Client: The target is a DUF982 domain-containing protein from Mesorhizobium sediminum: MRNAAFQRPVTVLVGLGFPRSIASVREVFAYLEDVPRLLRDEVYHATCDACRDALTERCSPQEAHDVFVAYARRRGVLLDEPLATTGLRSQGQLVRT

The starting binder is a nanobody, numbered sequentially: QVQLQESGGGLVAAGGSLRLSCAASGNISSIKTMGWYRQAPGKERELVASITSSGSTNYADSVKGRFTISRDNAKNTVYLAMASLKPEDTAVYYCAASLLQLPSRLLRYAGLYDYWGQGTQVTVSS

Here is the predicted structure of the unmutated complex.
Amino acid sequence: MRNAAFQRPVTVLVGLGFPRSIASVREVFAYLEDVPRLLRDEVYHATCDACRDALTERCSPQEAHDVFVAYARRRGVLLDEPLATTGLRSQGQLVRT
Amino acid sequence: QVQLQESGGGLVAAGGSLRLSCAASGNISSIKTMGWYRQAPGKERELVASITSSGSTNYADSVKGRFTISRDNAKNTVYLAMASLKPEDTAVYYCAASLLQLPSRLLRYAGLYDYWGQGTQVTVSS
């Protein structure tokens, strides 16, 4: 079984705006299972497909990582923003998923 | 920023051929995948064809064997050669570009494309 660990974790906001570190494809799947069905759009499904492909060695873990970052950015939950904006985003509390 | 300029659309008789071009300009070194989508009136936008910088392609089933996508990396231009055109191919055709090197199974996901052209009309008369 391919280990699809990321070279750098992706930090996302969950719940009431708490940071959560996502460090592997398996952790992405755990995150995605909590997404409400009404919010499972095209980029959600693309992310699922990229992650499955990484586990089956059809693509690299880095490719799946990049798709998940794109997903998190579009959902407004990505915390890997420039340092100057990190505090504002945490204070702003993203109500999503 | 990247700008995409489509050309080559127009009116053609059924059974005819057209070649669409999409030239990318701006910060083009960041583009890894380009492709074509189309939307007929009252219909959802659909993938027609996509190609990565490495040459991986995907085609909609409805166009396989009739359409060919190709990329000239030196010119940052993608071509869609359309043959055996049918009236159901009538649509606005959009060029799209992604900053990701998309695996072939992901080329069809429009949400993974970061830049879009304004579209070019293709009309196939019976």

Where do they meet?

Consultant: On a mostly helical surface, where the target's acidic E42, D49, D53, E63 and D66 accompany small nonpolar V43, A46, A50 and V67, with basic R58 and R74 nearby. The nanobody uses its CDR3 loop, home to every change discussed here. All structures and binding outcomes are computed predictions, with no affinity measurements behind them.

Client: What happens in the first round, with L106->Y + Y109->W?

Consultant: Predicted affinity is far lower. Originally, binder L106 rests on target D49 and A50, while Y109 lies against E42, H45, A46 and D49, hydrogen bonding to D49. The variant has no reliable pose. Both replacements are larger, so crowding is plausible.

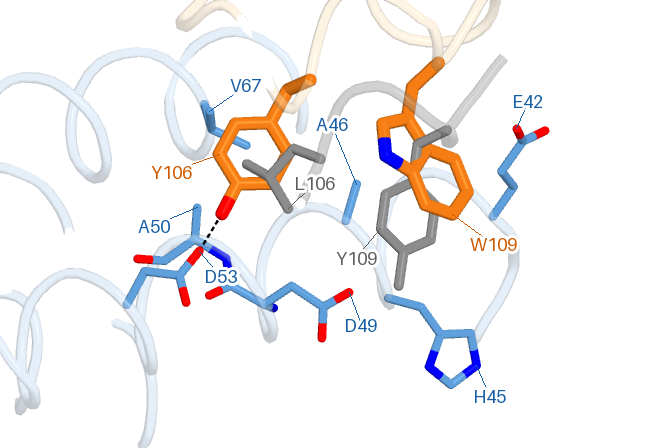
L106->Y + Y109->W near target A46, D49 and A50, with old side chains gray, new ones orange and target residues blue. Only one of the repeated predictions is pictured each time, with dashes for its possible hydrogen bonds; the text follows the consensus of the predictions, so the two can differ.

Client: And R105->K + G111->R?

Consultant: That is expected to be a much weaker binder, with no dependable placement. R105 forms a salt bridge with target D53, and G111's backbone hydrogen bonds to E42 and R74. Lysine keeps the charge, but arginine at 111 may bring unwelcome bulk and charge beside R74.

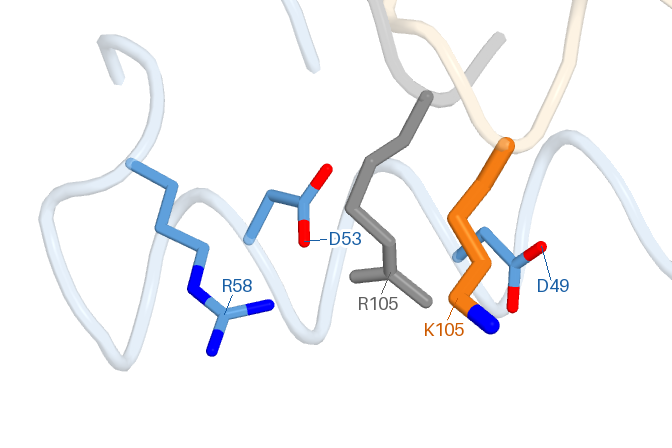
R105->K, overlaid on the earlier pose, with target D49, D53 and R58.

Client: How about L106->F + Y109->H?

Consultant: It ranks far lower, and its pose is uncertain. Phenylalanine adds bulk where leucine meets target A50, and histidine may be too short to reproduce tyrosine's bond to D49. Either could be responsible.

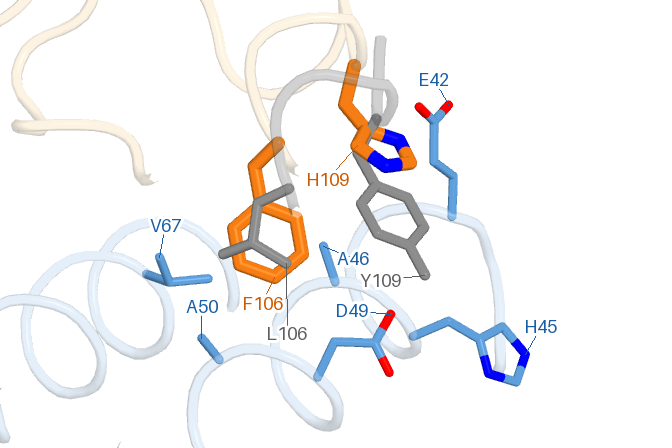
L106->F + Y109->H with target H45, A46, D49 and A50.

Client: L106->K by itself?

Consultant: This is predicted to weaken binding sharply, leaving no convincing pose. Lysine might seem suited to the nearby acids, but leucine also covers target A50, and I infer that this spot prefers a nonpolar side chain.

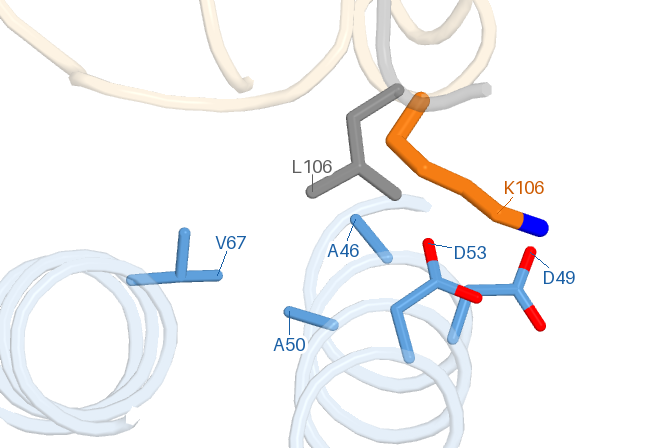
L106->K, overlaid on the earlier pose, near target D49, A50 and D53.

Client: What about Y109->W + Y113->E?

Consultant: The pair is predicted to bind worse, without a trustworthy pose. Tryptophan lacks the hydroxyl that tyrosine can offer target D49. Y113 only grazes R74, and there is no evidence that glutamate pairs with that arginine. The starting design remains the parent sequence.

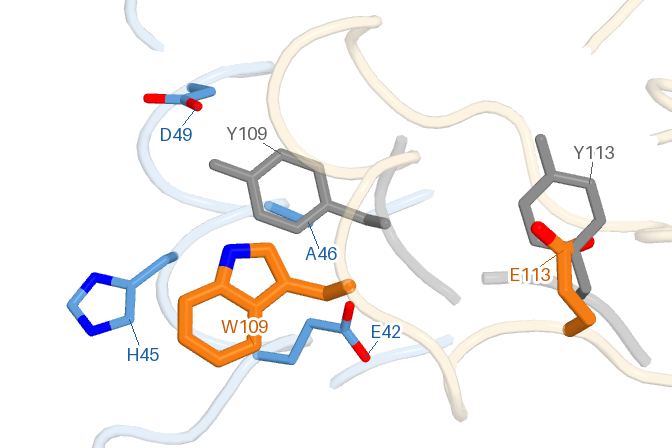
Y109->W + Y113->E, overlaid on the earlier pose, with target E42, H45, A46 and D49.

Client: Next is L100->I + G111->A.

Consultant: Predicted affinity is higher, and both changes enter the parent sequence. I100 sits on target D66 and V67, as leucine does. A111 keeps the backbone bond to R74 and loses the one to E42, but now nestles against E42 and V43. Its methyl group may fill a small gap, though the credit belongs to the pair.

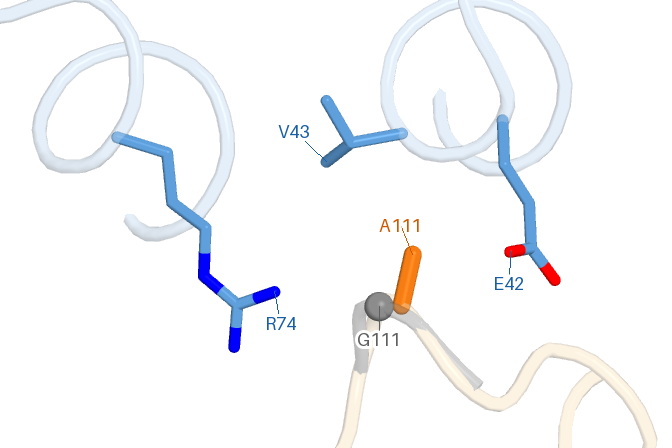
G111->A with target E42, V43 and R74.

Client: What does L106->F do on that background?

Consultant: It is predicted to bind much worse. Leucine contacts target A50 in the parent sequence, whereas the phenylalanine variant cannot be placed with confidence. Nonpolar character alone is apparently insufficient, and the ring may be too broad.

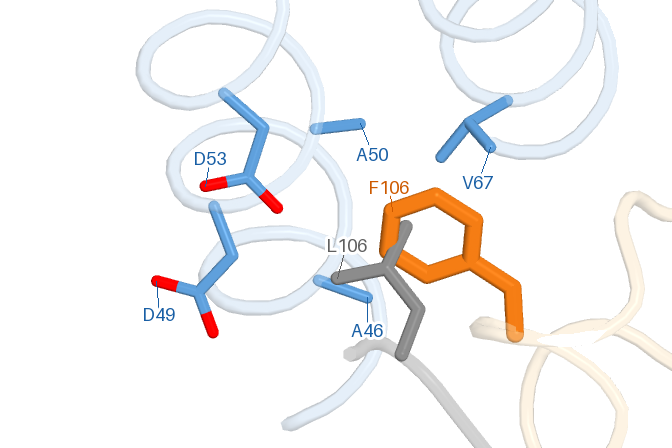
L106->F near target A46, D49, A50 and V67.

Client: And D114->L?

Consultant: That ranks lower. In the parent sequence, D114 forms a salt bridge with target R74, while leucine finds no lasting contact. Losing the charge pair is the likely cost.

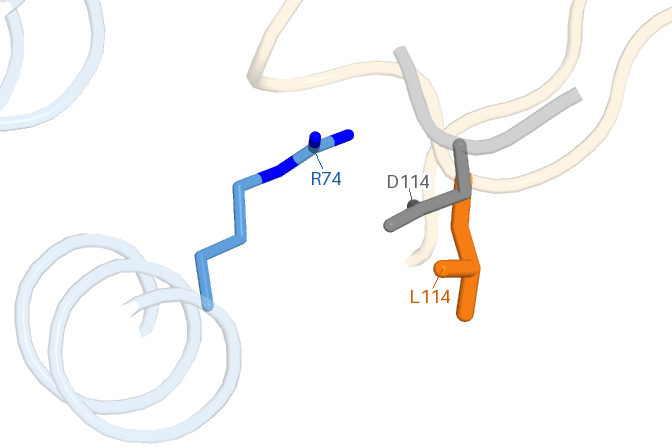
D114->L with target R74.

Client: How does I100->K fare?

Consultant: Expect a far weaker binder, with no reliable pose. Isoleucine leans on target D66 and V67. Lysine could in principle pair with the aspartate, but branched, nonpolar packing against the valine seems to matter more.

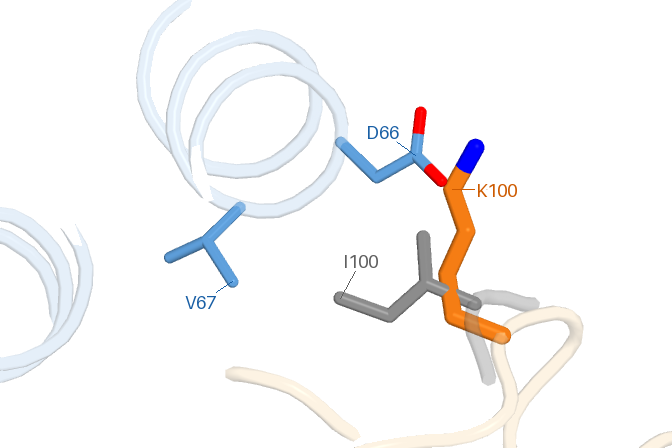
I100->K with target D66 and V67.

Client: Then I100->L + D114->N?

Consultant: Together they are predicted to weaken binding. Leucine still touches target D66 and V67, and A111 gains a backbone bond to E42, but N114 has no persistent contact. Asparagine resembles aspartate without its charge, so this again points to the R74 salt bridge, although the change at 100 may contribute.

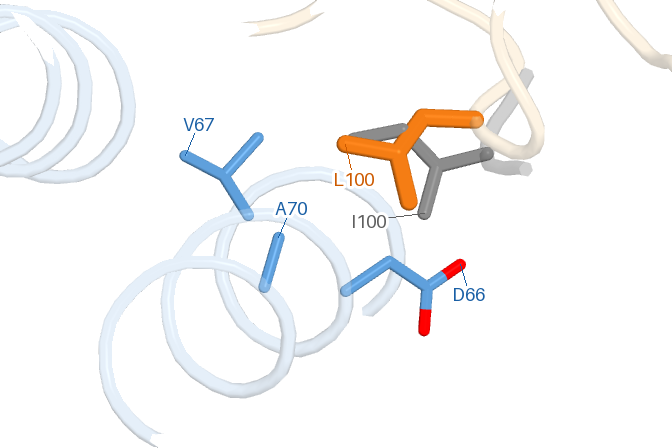
I100->L with target D66, V67 and A70.

Client: What about P103->Y + L106->I?

Consultant: This is predicted to strengthen binding, and both changes join the parent sequence. Proline touches only target E63. Tyrosine spreads across A50, D53, C59 and E63 and hydrogen bonds to D53. I106 leaves A50 and just brushes A46 and V67, while A111 recovers its backbone bond to E42. The tyrosine's broad contact is an attractive explanation, but neither change is tested alone.

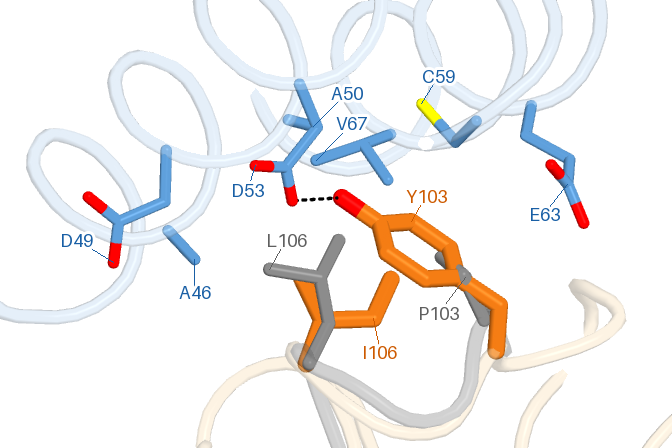
P103->Y + L106->I with target A46, A50, D53, C59, E63 and V67.

Client: And Y109->I?

Consultant: Predicted affinity is much lower. Isoleucine keeps contact with target E42 and A46 but gives up H45 and D49, hydrogen bond included. R108's salt bridge to D49 also disappears, as do the backbone bonds from A110 and A111 to E42, although L112 gains contact with V43. Tyrosine seems to hold this whole stretch in place.

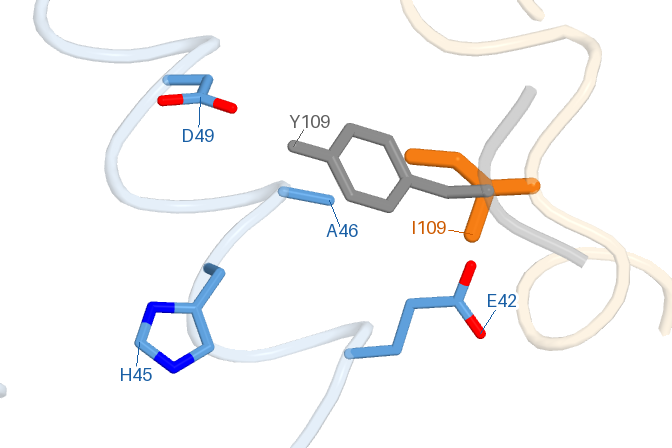
Y109->I with target E42, H45, A46 and D49.

Client: Y113->H?

Consultant: It ranks far lower. In the parent sequence, Y113's backbone hydrogen bonds to target R74. Histidine keeps no stable contact, the pose shifts, and A111 comes away from V43. Since histidine has the same backbone, the tyrosine ring may act indirectly, by supporting the loop's shape.

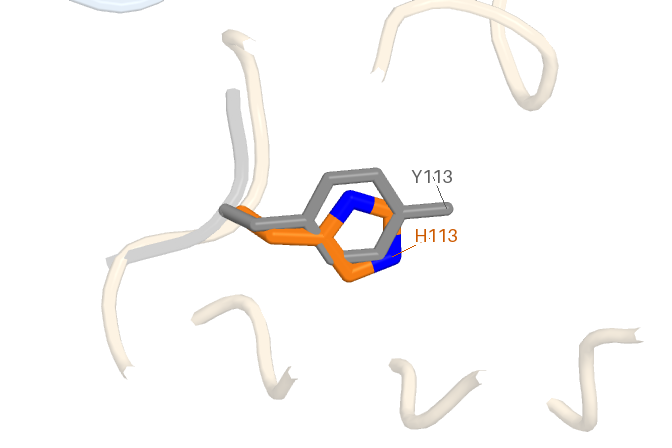
Y113->H, with the old binder overlaid on the new pose and no target residue near enough to draw.

Client: What does R108->H do?

Consultant: It is expected to be a stronger binder and becomes the parent sequence. Arginine's salt bridge with target D49 is lost, and histidine merely skims E42. The contacts do not explain the gain, but that salt bridge appears dispensable.

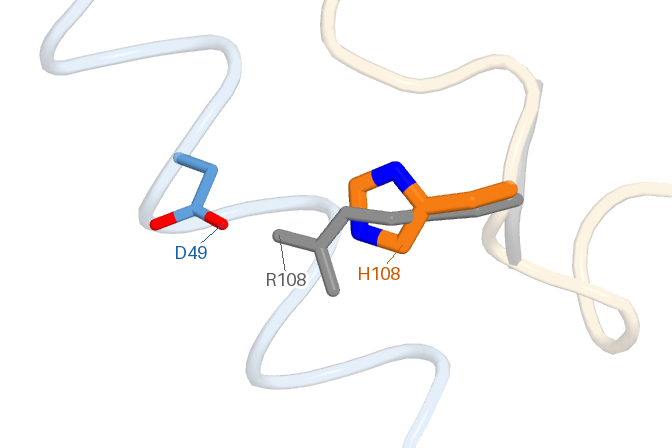
R108->H with target D49.

Client: How about Y109->F + L112->F?

Consultant: The variant is predicted to bind far worse, and its placement is unresolved. F109 lacks the hydroxyl for bonding to target D49, while F112 puts a larger group where leucine meets A46. These possible costs cannot be separated.

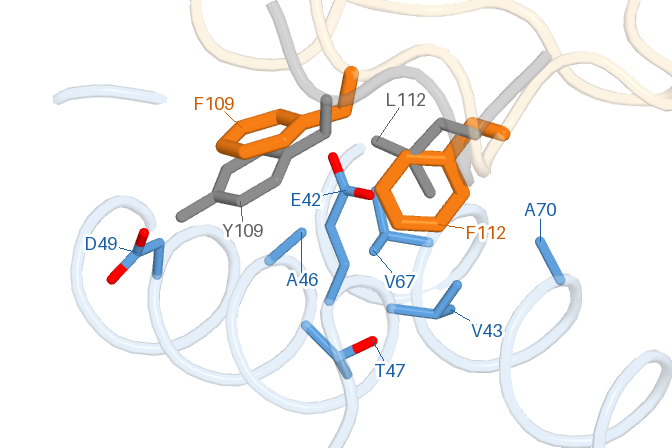
Y109->F + L112->F with target E42, V43, A46 and D49.

Client: And A111->D + D114->W?

Consultant: These are predicted to weaken binding greatly, with no credible pose. Aspartate brings negative charge to where alanine touches target E42 and V43, which may cause repulsion. Tryptophan at 114 cannot form the salt bridge with R74.

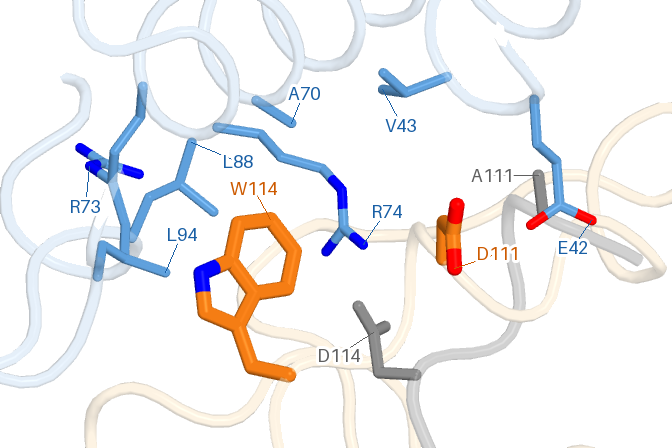
A111->D + D114->W with target E42, V43, R73 and R74.

Client: What of I106->L + Y113->E?

Consultant: That ranks much lower and lacks a dependable pose. The parent sequence has light contacts from I106 to target A46 and V67, plus Y113's backbone bond to R74. Leucine is tolerated at 106 in earlier designs, so I suspect the loss of Y113, though the pair leaves this open.

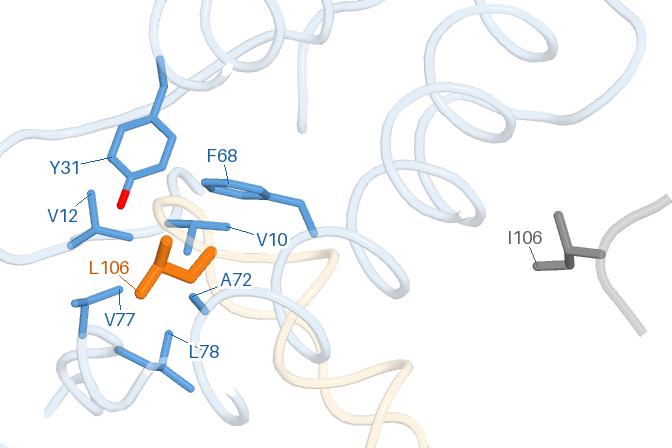
I106->L, overlaid on the earlier pose, with target residues including Y31, F68 and V77.

Client: And Y109->R + A111->N?

Consultant: Predicted affinity is far lower. R109 forms a salt bridge with target D49 and touches A46, but loses tyrosine's contact with E42 and H45. N111 hydrogen bonds to E42 and keeps the backbone bond to R74, yet leaves V43, and A110 loses its bond to E42. The new polar contacts apparently cannot make up for the lost fit.

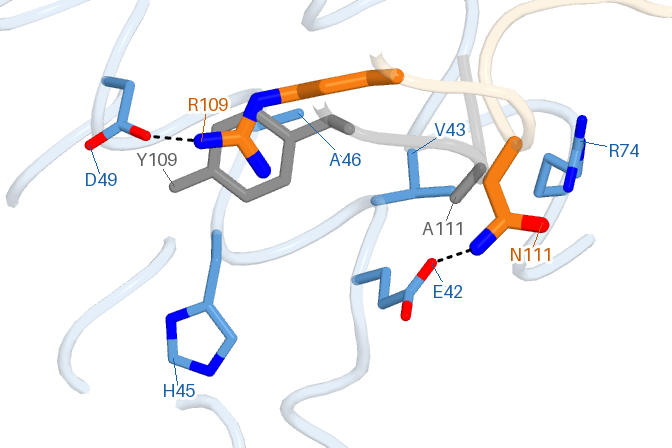
Y109->R + A111->N with target E42, V43, H45, A46, D49 and R74.

Client: Which design comes out best overall?

Consultant: The one carrying L100->I + P103->Y + L106->I + R108->H + G111->A. It is predicted to bind far better than the start, with moderate confidence in the modelled interface.

Its sequence is: QVQLQESGGGLVAAGGSLRLSCAASGNISSIKTMGWYRQAPGKERELVASITSSGSTNYADSVKGRFTISRDNAKNTVYLAMASLKPEDTAVYYCAASLIQLYSRILHYAALYDYWGQGTQVTVSS

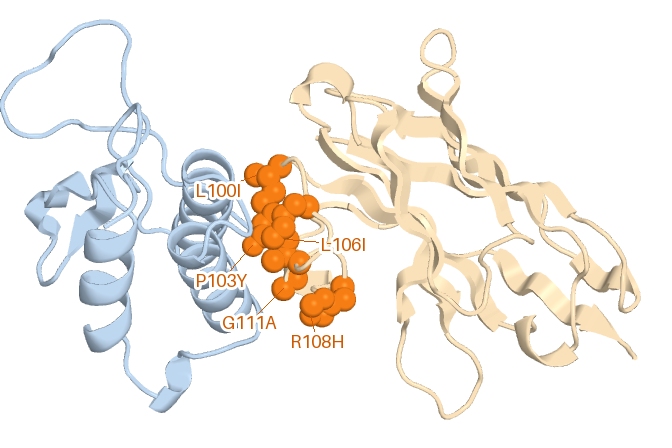
The final complex, with the target pale blue, the binder pale orange and side chains that differ from the start as orange spheres.

Client: So what does this target want from a binder?

Consultant: The predictions favor close packing along its helices, with a few well-placed polar contacts. They favor tyrosine at binder 109, covering target E42, H45 and A46 and bonding to D49, and a design with another tyrosine at 103, reaching from A50 to E63 and bonding to D53. Branched nonpolar residues suit 100, on V67, and 106, while L112 covers A46. Small alanines at 110 and 111 leave the backbone close to E42, with A111 also meeting V43 and R74.

R105 pairs with target D53, despite nearby R58, and D114 pairs with R74. Y113 is worth keeping, and histidine is preferred to arginine at 108. The predictions argue against replacing Y109, removing the charge at 114, or putting lysine at 100 or 106 or an aromatic ring at 106. Larger residues at 111 also look risky, though they appear only alongside other changes. Acidic as this site is, adding positive charge is no substitute for fit.